The starting design was a 123-residue nanobody that sat against the strands of an HMA domain-containing protein from Alphaproteobacteria. All structures and binding outcomes described here were computed rather than measured.

Target sequence: MKFFVIIFILFSLFNPNNNILSQNNQDDNYIEVLVNGLVCDFCARSIEKTFSKEDIVESVNVDLEKMLITIFLKGNGDLNDNIIIKLINDSGYDVSKIYRVK

Starting nanobody: QVQLVESGGGLVQAGGSLRLSCAASGSSISIYPAGWYRQAPGKERELVAAISLADITHYADSVKGRFTISRDNAKNTVYLQMNSLKPEDTAVYYCNFWDVIIDGYSISEPDYWGKGTPVTVSS

Predicted complex (target, then binder):
């Protein structure tokens, strides 16, 4: 009897509607970086690896058509503009714009 | 140098739909986050929807599930699809772009504004 109650509660917690309601975690904490001259797939992978070493970074997406890096951050973490600019400069590129949703 | 021109507003009955368009000139829309504000008579402007450079979207709670922001870089145009319209949606709707995001602040005032397109939703 006790396991049926636990299973029923867990089933409700995994309801797709509940998961949709928690989507704020990904959409709420990211940084977008426009990068001049970012057209190289090998360079994009290097940038992904560089940012993935930062503990606060959850994931990184590089869109070569837009020359755009999207950095998804863990929780309410942040990554300073100076660090972002340095990491991009160390990869051989220049930052054009940095956009934050706050 | 960026110029924004809204269209698609008008009079519609409650429950109806409208699609607003924001045609940009003077620059590519692909380098700006974009949004829609609205202002009802006697009220402050409010942010209705925003779209990021990566096409990540954000909505005011009052319009979630009814409104959709999108863009078409080839046509240099931003859209707001408004479904299930209510009389409370009656306002002048403004297209906006942000050029610079101020570190450590809330989203700043948009840098570029359209002239606005009026929307009236009758009961």
């Amino acid at each position: 009897m006790k396991f049926f109650v636990i299973i029923f509660i867990l089933f409700s917690l995994f309801n797709p509607n509940n998961n949709i309601l928690s989507q704020n975690n990904q959409d709420d904490n990211y940084i977008e970086v426009l990068v001049n001259g970012l057209v190289c797939d090998f360079c994009a992978r290097s940038i992904e690896k560089t940012f993935s070493k930062e503990d606060i970074v959850e994931s990184v997406n590089v869109d070569l058509e837009k020359m755009l890096i999207t950095i998804f951050l863990k929780g309410n973490g942040d990554l300073n503009d100076n660090i972002i600019i340095k990491l991009i400069n160390d990869s051989g590129y220049d930052v054009s714009k940095i956009y934050r949703v706050k | 140098q960026v110029q924004l021109v809204e269209s698609g507003g008008g009079l519609v009955q409650a429950g109806g739909s409208l699609r607003l368009s924001c045609a940009a000139s003077g620059s590519s829309i692909s380098i700006y986050p974009a949004g829609w504000y609205r202002q009802a008579p006697g009220k402050e402007r409010e942010l209705v929807a925003a779209i990021s450079l990566a096409d990540i979207t954000h909505y005011a709670d009052s319009v979630k599930g009814r409104f959709t922001i999108s863009r078409d870089n080839a046509k240099n145009t931003v859209y707001l699809q408004m479904n299930s319209l209510k009389p409370e949606d009656t306002a002048v709707y403004y297209c906006n772009f942000w050029d610079v995001i101020i570190d450590g602040y809330s989203i700043s005032e948009p840098d570029y504004w359209g002239k606005g397109t009026p929307v009236t939703v009758s009961s």

Residues are numbered sequentially along each chain, not by an antibody scheme. In the binder's CDR2, Ser52 and the backbones of Leu53 and Ala54 hydrogen-bonded to target Glu32, and Asp55 formed a salt bridge with target Lys66. Binder Leu53 rested on target Leu34 and Leu68, while binder Ile56 and His58 met target Tyr30. In CDR1, Ile31 and Pro33 lay against target Leu34 and Tyr99, respectively. In CDR3, Asp99 paired with target Lys97, and Asp103 lay near target Asp81. Each mutant was made from the best design at that point, called the parent.

The mutant combining Ala54 to Ile with Asp103 to Asn was predicted to bind far less strongly than the parent. The Ala54 backbone had bonded to target Glu32, and no reliable pose emerged for the mutant. A branched side chain may have crowded CDR2, outweighing any relief from removing the charge near target Asp81.

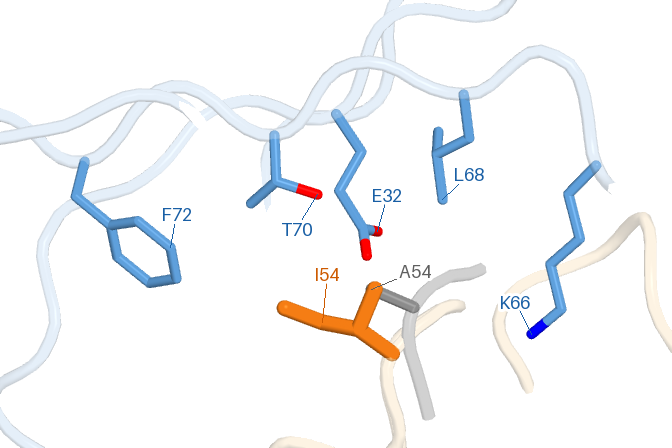
Binder Ala54 to Ile, with the old side chain gray, the new one orange, and target Glu32, Lys66, Leu68, Thr70 and Phe72 blue. Here and below, any dashes link polar atoms that lie close in one sampled model; the description keeps to bonds found in a majority of the models.

Leu53 to Tyr and Tyr105 to Phe, placed in the parent, seemed unfavorable to predicted binding. Leu53 had nestled against target Leu34 and Leu68, whereas Tyr105 had only grazed target Lys102. The new pose was uncertain, but an aromatic ring may have fitted the leucine patch poorly.

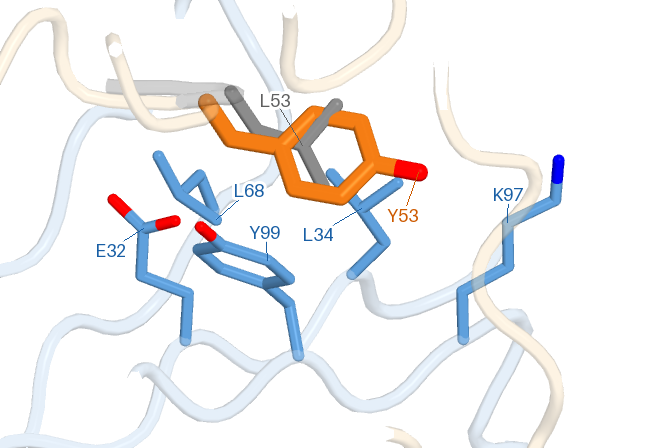
Binder Leu53 to Tyr, with target Glu32, Leu34, Leu68, Lys97 and Tyr99.

With His58 to Pro and Asp99 to Val, the binder was expected to hold the target more weakly. The replacements removed the side chains that hydrogen-bonded to target Tyr30 and paired with target Lys97. Either loss could have mattered, and the mutant could not be placed with confidence.

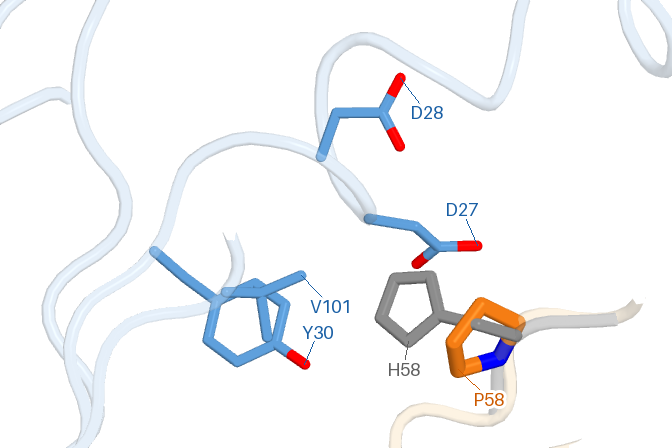
Binder His58 to Pro, laid onto the parent's pose near target Tyr30 and Val101.

Carrying Ser52 to Asn and Gly104 to Asn, the binder was greatly impaired in modelled binding. Ser52 had fitted against target Tyr30 while bonding to target Glu32, and Gly104 had made no stable contact. No dependable pose was found, though the longer amide may have been unable to mimic the serine hydroxyl.

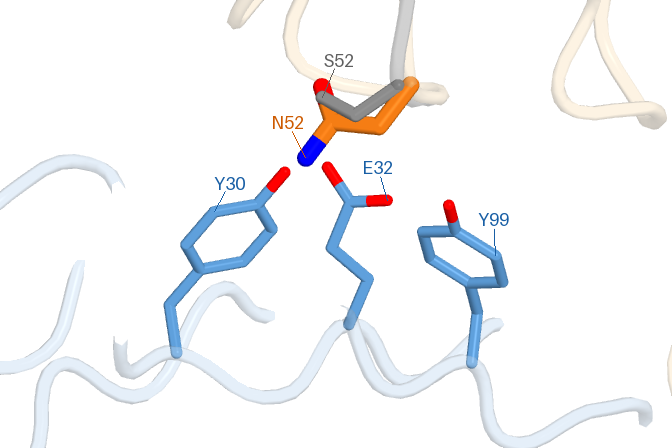
Binder Ser52 to Asn, laid onto the parent's pose near target Tyr30, Glu32 and Tyr99.

Under Pro33 to Ala and Ser52 to Thr, predicted affinity fell sharply. Alanine lacked the ring that had rested on target Tyr99, and threonine kept a hydroxyl but added a methyl group near target Tyr30 and Glu32. With the pose unresolved, lost packing and crowding were both plausible causes.

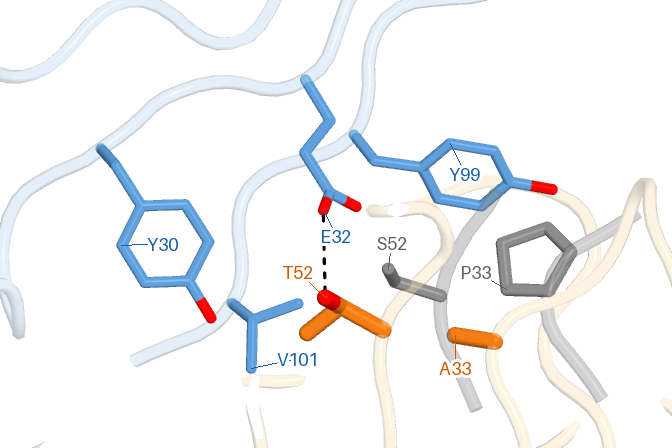
Binder Ser52 to Thr and Pro33 to Ala, with target Tyr30, Glu32 and Tyr99.

Leu53 to Lys with Asp55 to Glu appeared to leave computed affinity much lower. Lysine would have brought a charge onto target Leu34 and Leu68, and the longer glutamate might have strained the salt bridge to target Lys66. There was no trustworthy pose to distinguish these explanations.

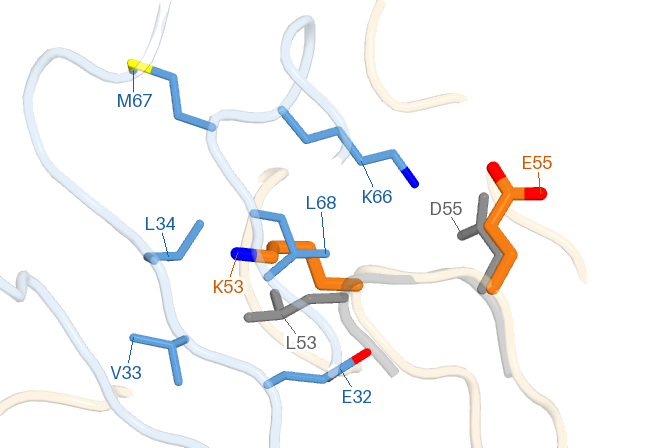
Binder Leu53 to Lys and Asp55 to Glu, laid onto the parent's pose near target Leu34, Lys66 and Leu68.

The mutant with Leu53 to Pro and Ile101 to Ser was predicted to bind less strongly. The Leu53 backbone had bonded to target Glu32 and Lys66, while Ile101 had merely brushed target Ile98. The pose was uncertain, but proline, lacking an amide hydrogen, could have disrupted that backbone bonding.

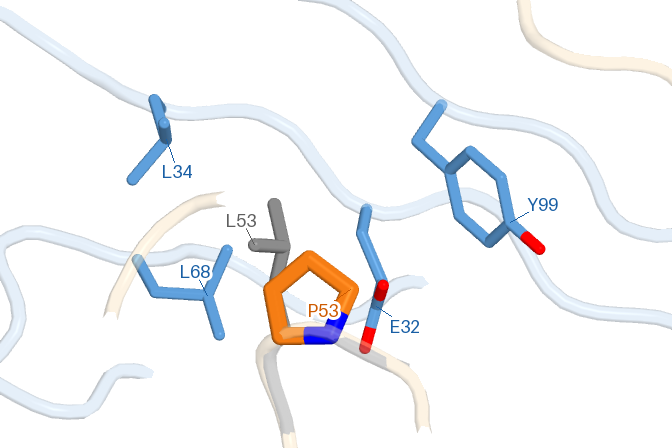
Binder Leu53 to Pro, laid onto the parent's pose near target Glu32, Leu34 and Leu68.

Leu53 to Tyr, now paired with Gly104 to Asn, seemed highly unfavorable to predicted binding. No reliable pose showed how the tyrosine met the target's leucine patch. The loss exceeded that of the earlier Tyr53 mutant, hinting that glycine's flexibility at binder position 104 mattered even without a stable contact.

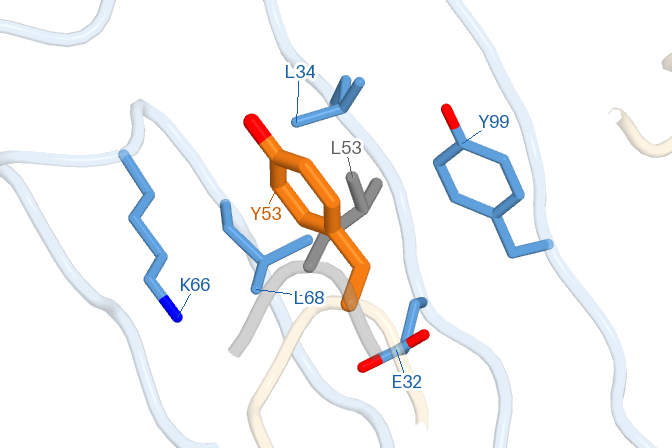
Binder Leu53 to Tyr, with target Glu32, Leu34, Lys66, Leu68 and Tyr99.

With Ile102 to Val and Asp103 to Tyr, the binder was expected to grip the target more tightly. Val102 packed against target Lys97, whereas isoleucine had found no steady partner. Tyr103 only grazed target Ile85 but removed a negative charge near target Asp81. Better packing or reduced repulsion could have explained the gain, and this mutant became the parent.

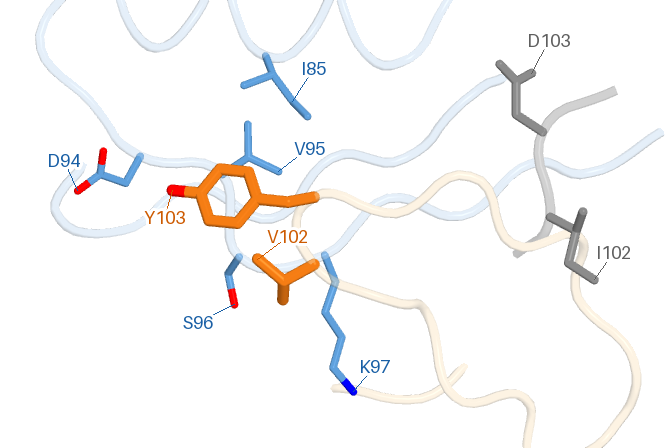
Binder Asp103 to Tyr and Ile102 to Val near target Ile85 and Lys97, with the old binder laid onto the new pose.

Carrying Trp98 to Asp and Val100 to Gln, the binder was essentially unchanged in modelled binding. The pose shifted, and Asp98 hydrogen-bonded to target Tyr99, which tryptophan had scarcely reached. Gln100 and binder Val102 made backbone hydrogen bonds with target Lys102, as did binder Gly104 with target Arg100. These gains may have been offset by losing the packing of Val100 against target Tyr99. The parent was retained.

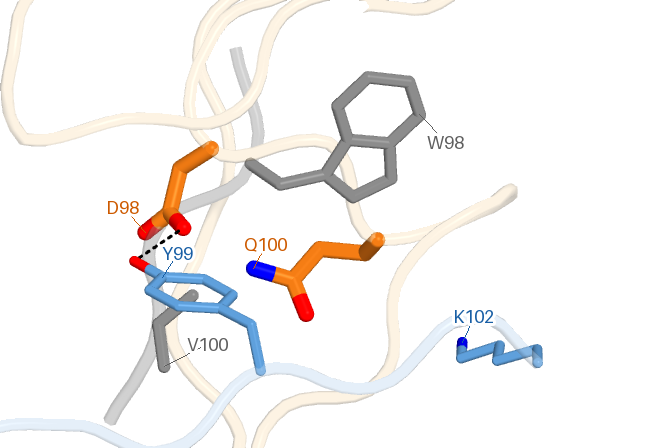
Binder Val100 to Gln and Trp98 to Asp near target Tyr99 and Lys102, with the old binder laid onto the new pose.

Under Trp98 to Asp and Tyr103 to Asp, predicted affinity held roughly steady. In a shifted pose, Asp98 again bonded to target Tyr99, and binder His58 met target Gln26. Position 103 traded a marginal contact with target Ile85 for one with target Arg100. The new contacts apparently brought little net benefit, and neither replacement was kept.

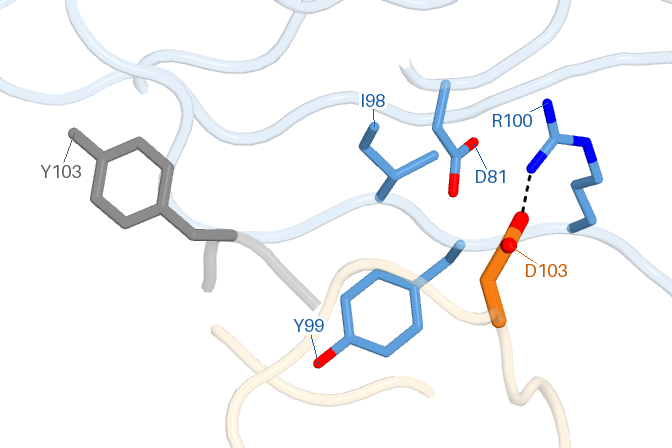
Binder Tyr103 to Asp near target Asp81 and Arg100, with the old binder laid onto the new pose.

Ala34 to Met with Val100 to Gln appeared to leave computed affinity higher. Their own contacts did not explain this: binder position 34 had no steady partner before or after, and Gln100 only skimmed target Ile98 and Tyr99. The effect may have been indirect, since binder Tyr103 now hydrogen-bonded to target Tyr30, lay along target Tyr99 to Val101, and paired its backbone with target Arg100 and Lys102. Both replacements were carried forward.

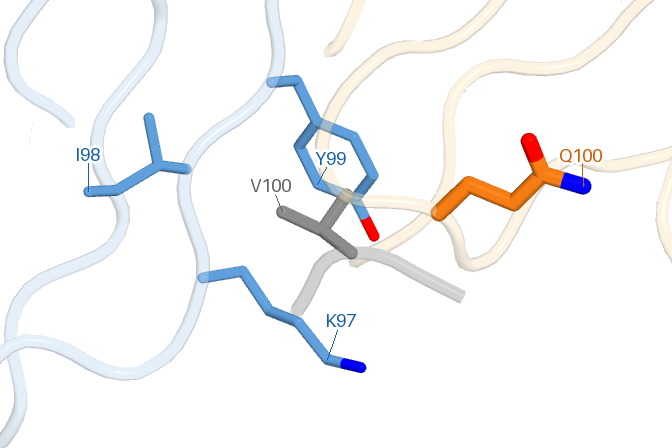
Binder Val100 to Gln, with target Lys97, Ile98 and Tyr99.

The mutant with Ser52 to Asp and Tyr103 to Leu was predicted to bind far less strongly than this new parent. Asp52 bonded to target Tyr30 but exchanged the hydrogen bond to target Glu32 for a likely charge repulsion. Leu103 reduced the tyrosine's broad network to a glancing contact with target Lys102, so both replacements may have contributed.

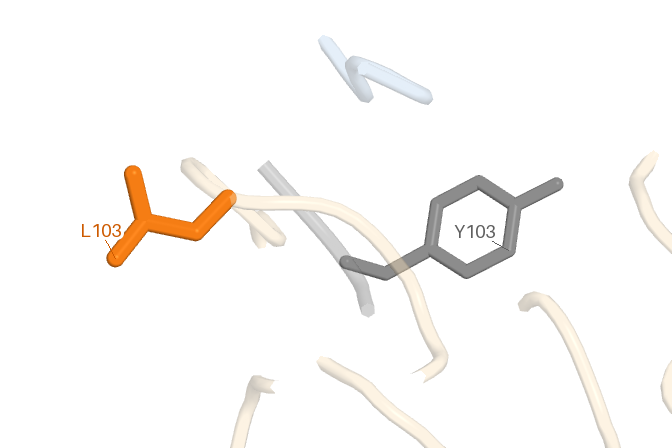
Binder Tyr103 to Leu, with the old binder laid onto the new pose.

Gly104 to Gln and Tyr105 to Phe, placed in the parent, seemed unfavorable to predicted binding. Both original residues had only brushed target Lys102. In a shifted pose, Gln104 packed against that lysine and Phe105 against target Val101. The added contacts did not account for the decline, which may have reflected lost loop flexibility.

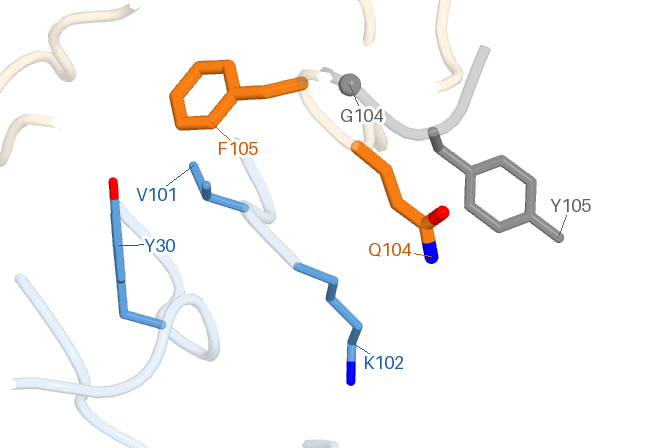
Binder Tyr105 to Phe and Gly104 to Gln near target Val101 and Lys102, with the old binder laid onto the new pose.

Carrying Trp98 to Asp and Tyr103 to Asp, the binder was improved in modelled binding. Asp98 made no stable contact, but the pose shifted, and Asp103 took over the salt bridge to target Lys97 from binder Asp99 and bonded to the backbone of target Ile98. Binder Asp99 and Gln100 gained backbone hydrogen bonds with target Lys102, and binder Ile101 settled against target Tyr99. The same pair had been neutral before Met34 and Gln100 entered the binder, so its benefit apparently depended on one or both. This mutant became the parent.

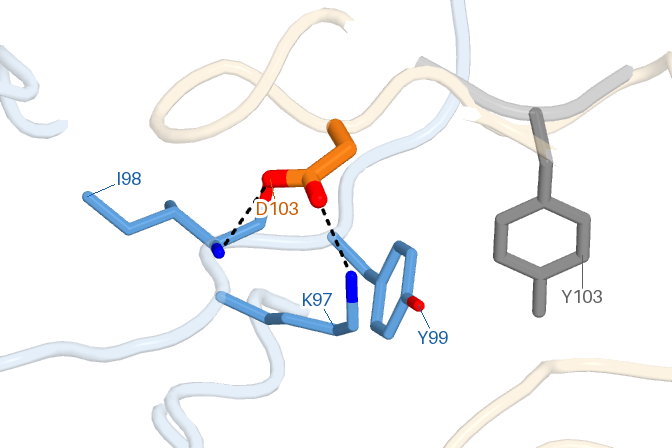
Binder Tyr103 to Asp near target Lys97, Ile98 and Tyr99, with the old binder laid onto the new pose.

Under Leu53 to Ile and Thr57 to Gln, predicted affinity dropped steeply. Ile53 preserved the leucine's contacts, and Gln57, at a previously unengaged position, just reached target Asn24. The losses lay in CDR3, where Gln100, Asp103 and Tyr105 gave up polar bonds to target Lys102, Lys97 and Val95, respectively. A small change in CDR2 may thus have altered how the other loop was seated.

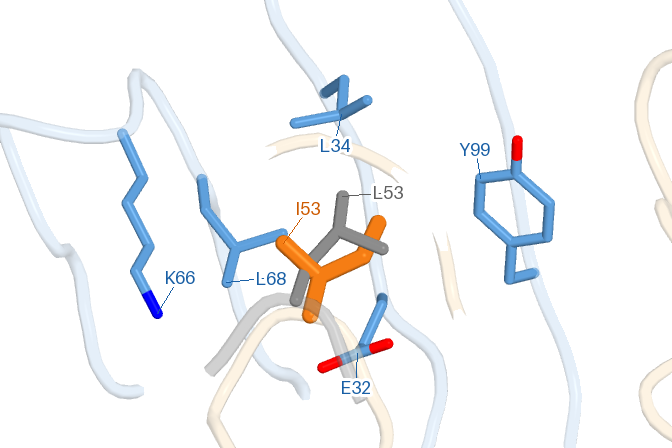
Binder Leu53 to Ile, with target Glu32, Leu34, Lys66, Leu68 and Tyr99.

The best design overall carried Ala34 to Met, Trp98 to Asp, Val100 to Gln and Ile102 to Val, with position 103 returned to Asp. Its interface was confidently modelled, and it was predicted to bind far better than the starting design.

Final nanobody: QVQLVESGGGLVQAGGSLRLSCAASGSSISIYPMGWYRQAPGKERELVAAISLADITHYADSVKGRFTISRDNAKNTVYLQMNSLKPEDTAVYYCNFDDQIVDGYSISEPDYWGKGTPVTVSS

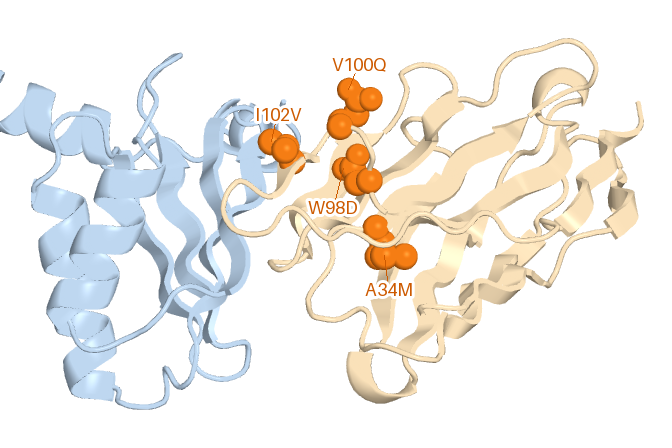
The final complex, with the target pale blue, the binder pale orange, and side chains that differ from the start as orange spheres.

Taken together, the predictions favored a binder that held this target in two places. At the first, CDR2 offered a small hydroxyl at 52 and the backbone of 53 and 54 to target Glu32, leucine at 53 to target Leu34 and Leu68, and aspartate at 55 to target Lys66. Binder Ile56 and His58 covered target Tyr30, and the nonpolar binder Ile31 and Pro33 covered target Leu34 and Tyr99. At the second, CDR3 ran along target residues 95 to 102, attached largely through backbone hydrogen bonds. This arrangement used aliphatic side chains at binder positions 101 and 102, an aspartate at 103 placed to reach target Lys97, glycine at 104, and a tyrosine at 105 that lay against target Ile85 and bonded to the backbone of target Val95.

The predictions disfavored added bulk or negative charge at binder position 52, every tested substitute for Leu53, and the loss of Gly104, although replacements always came in pairs and individual effects remained inferences. They favored leaving CDR2 intact while adjusting CDR3, where the value of a replacement could depend on those already present.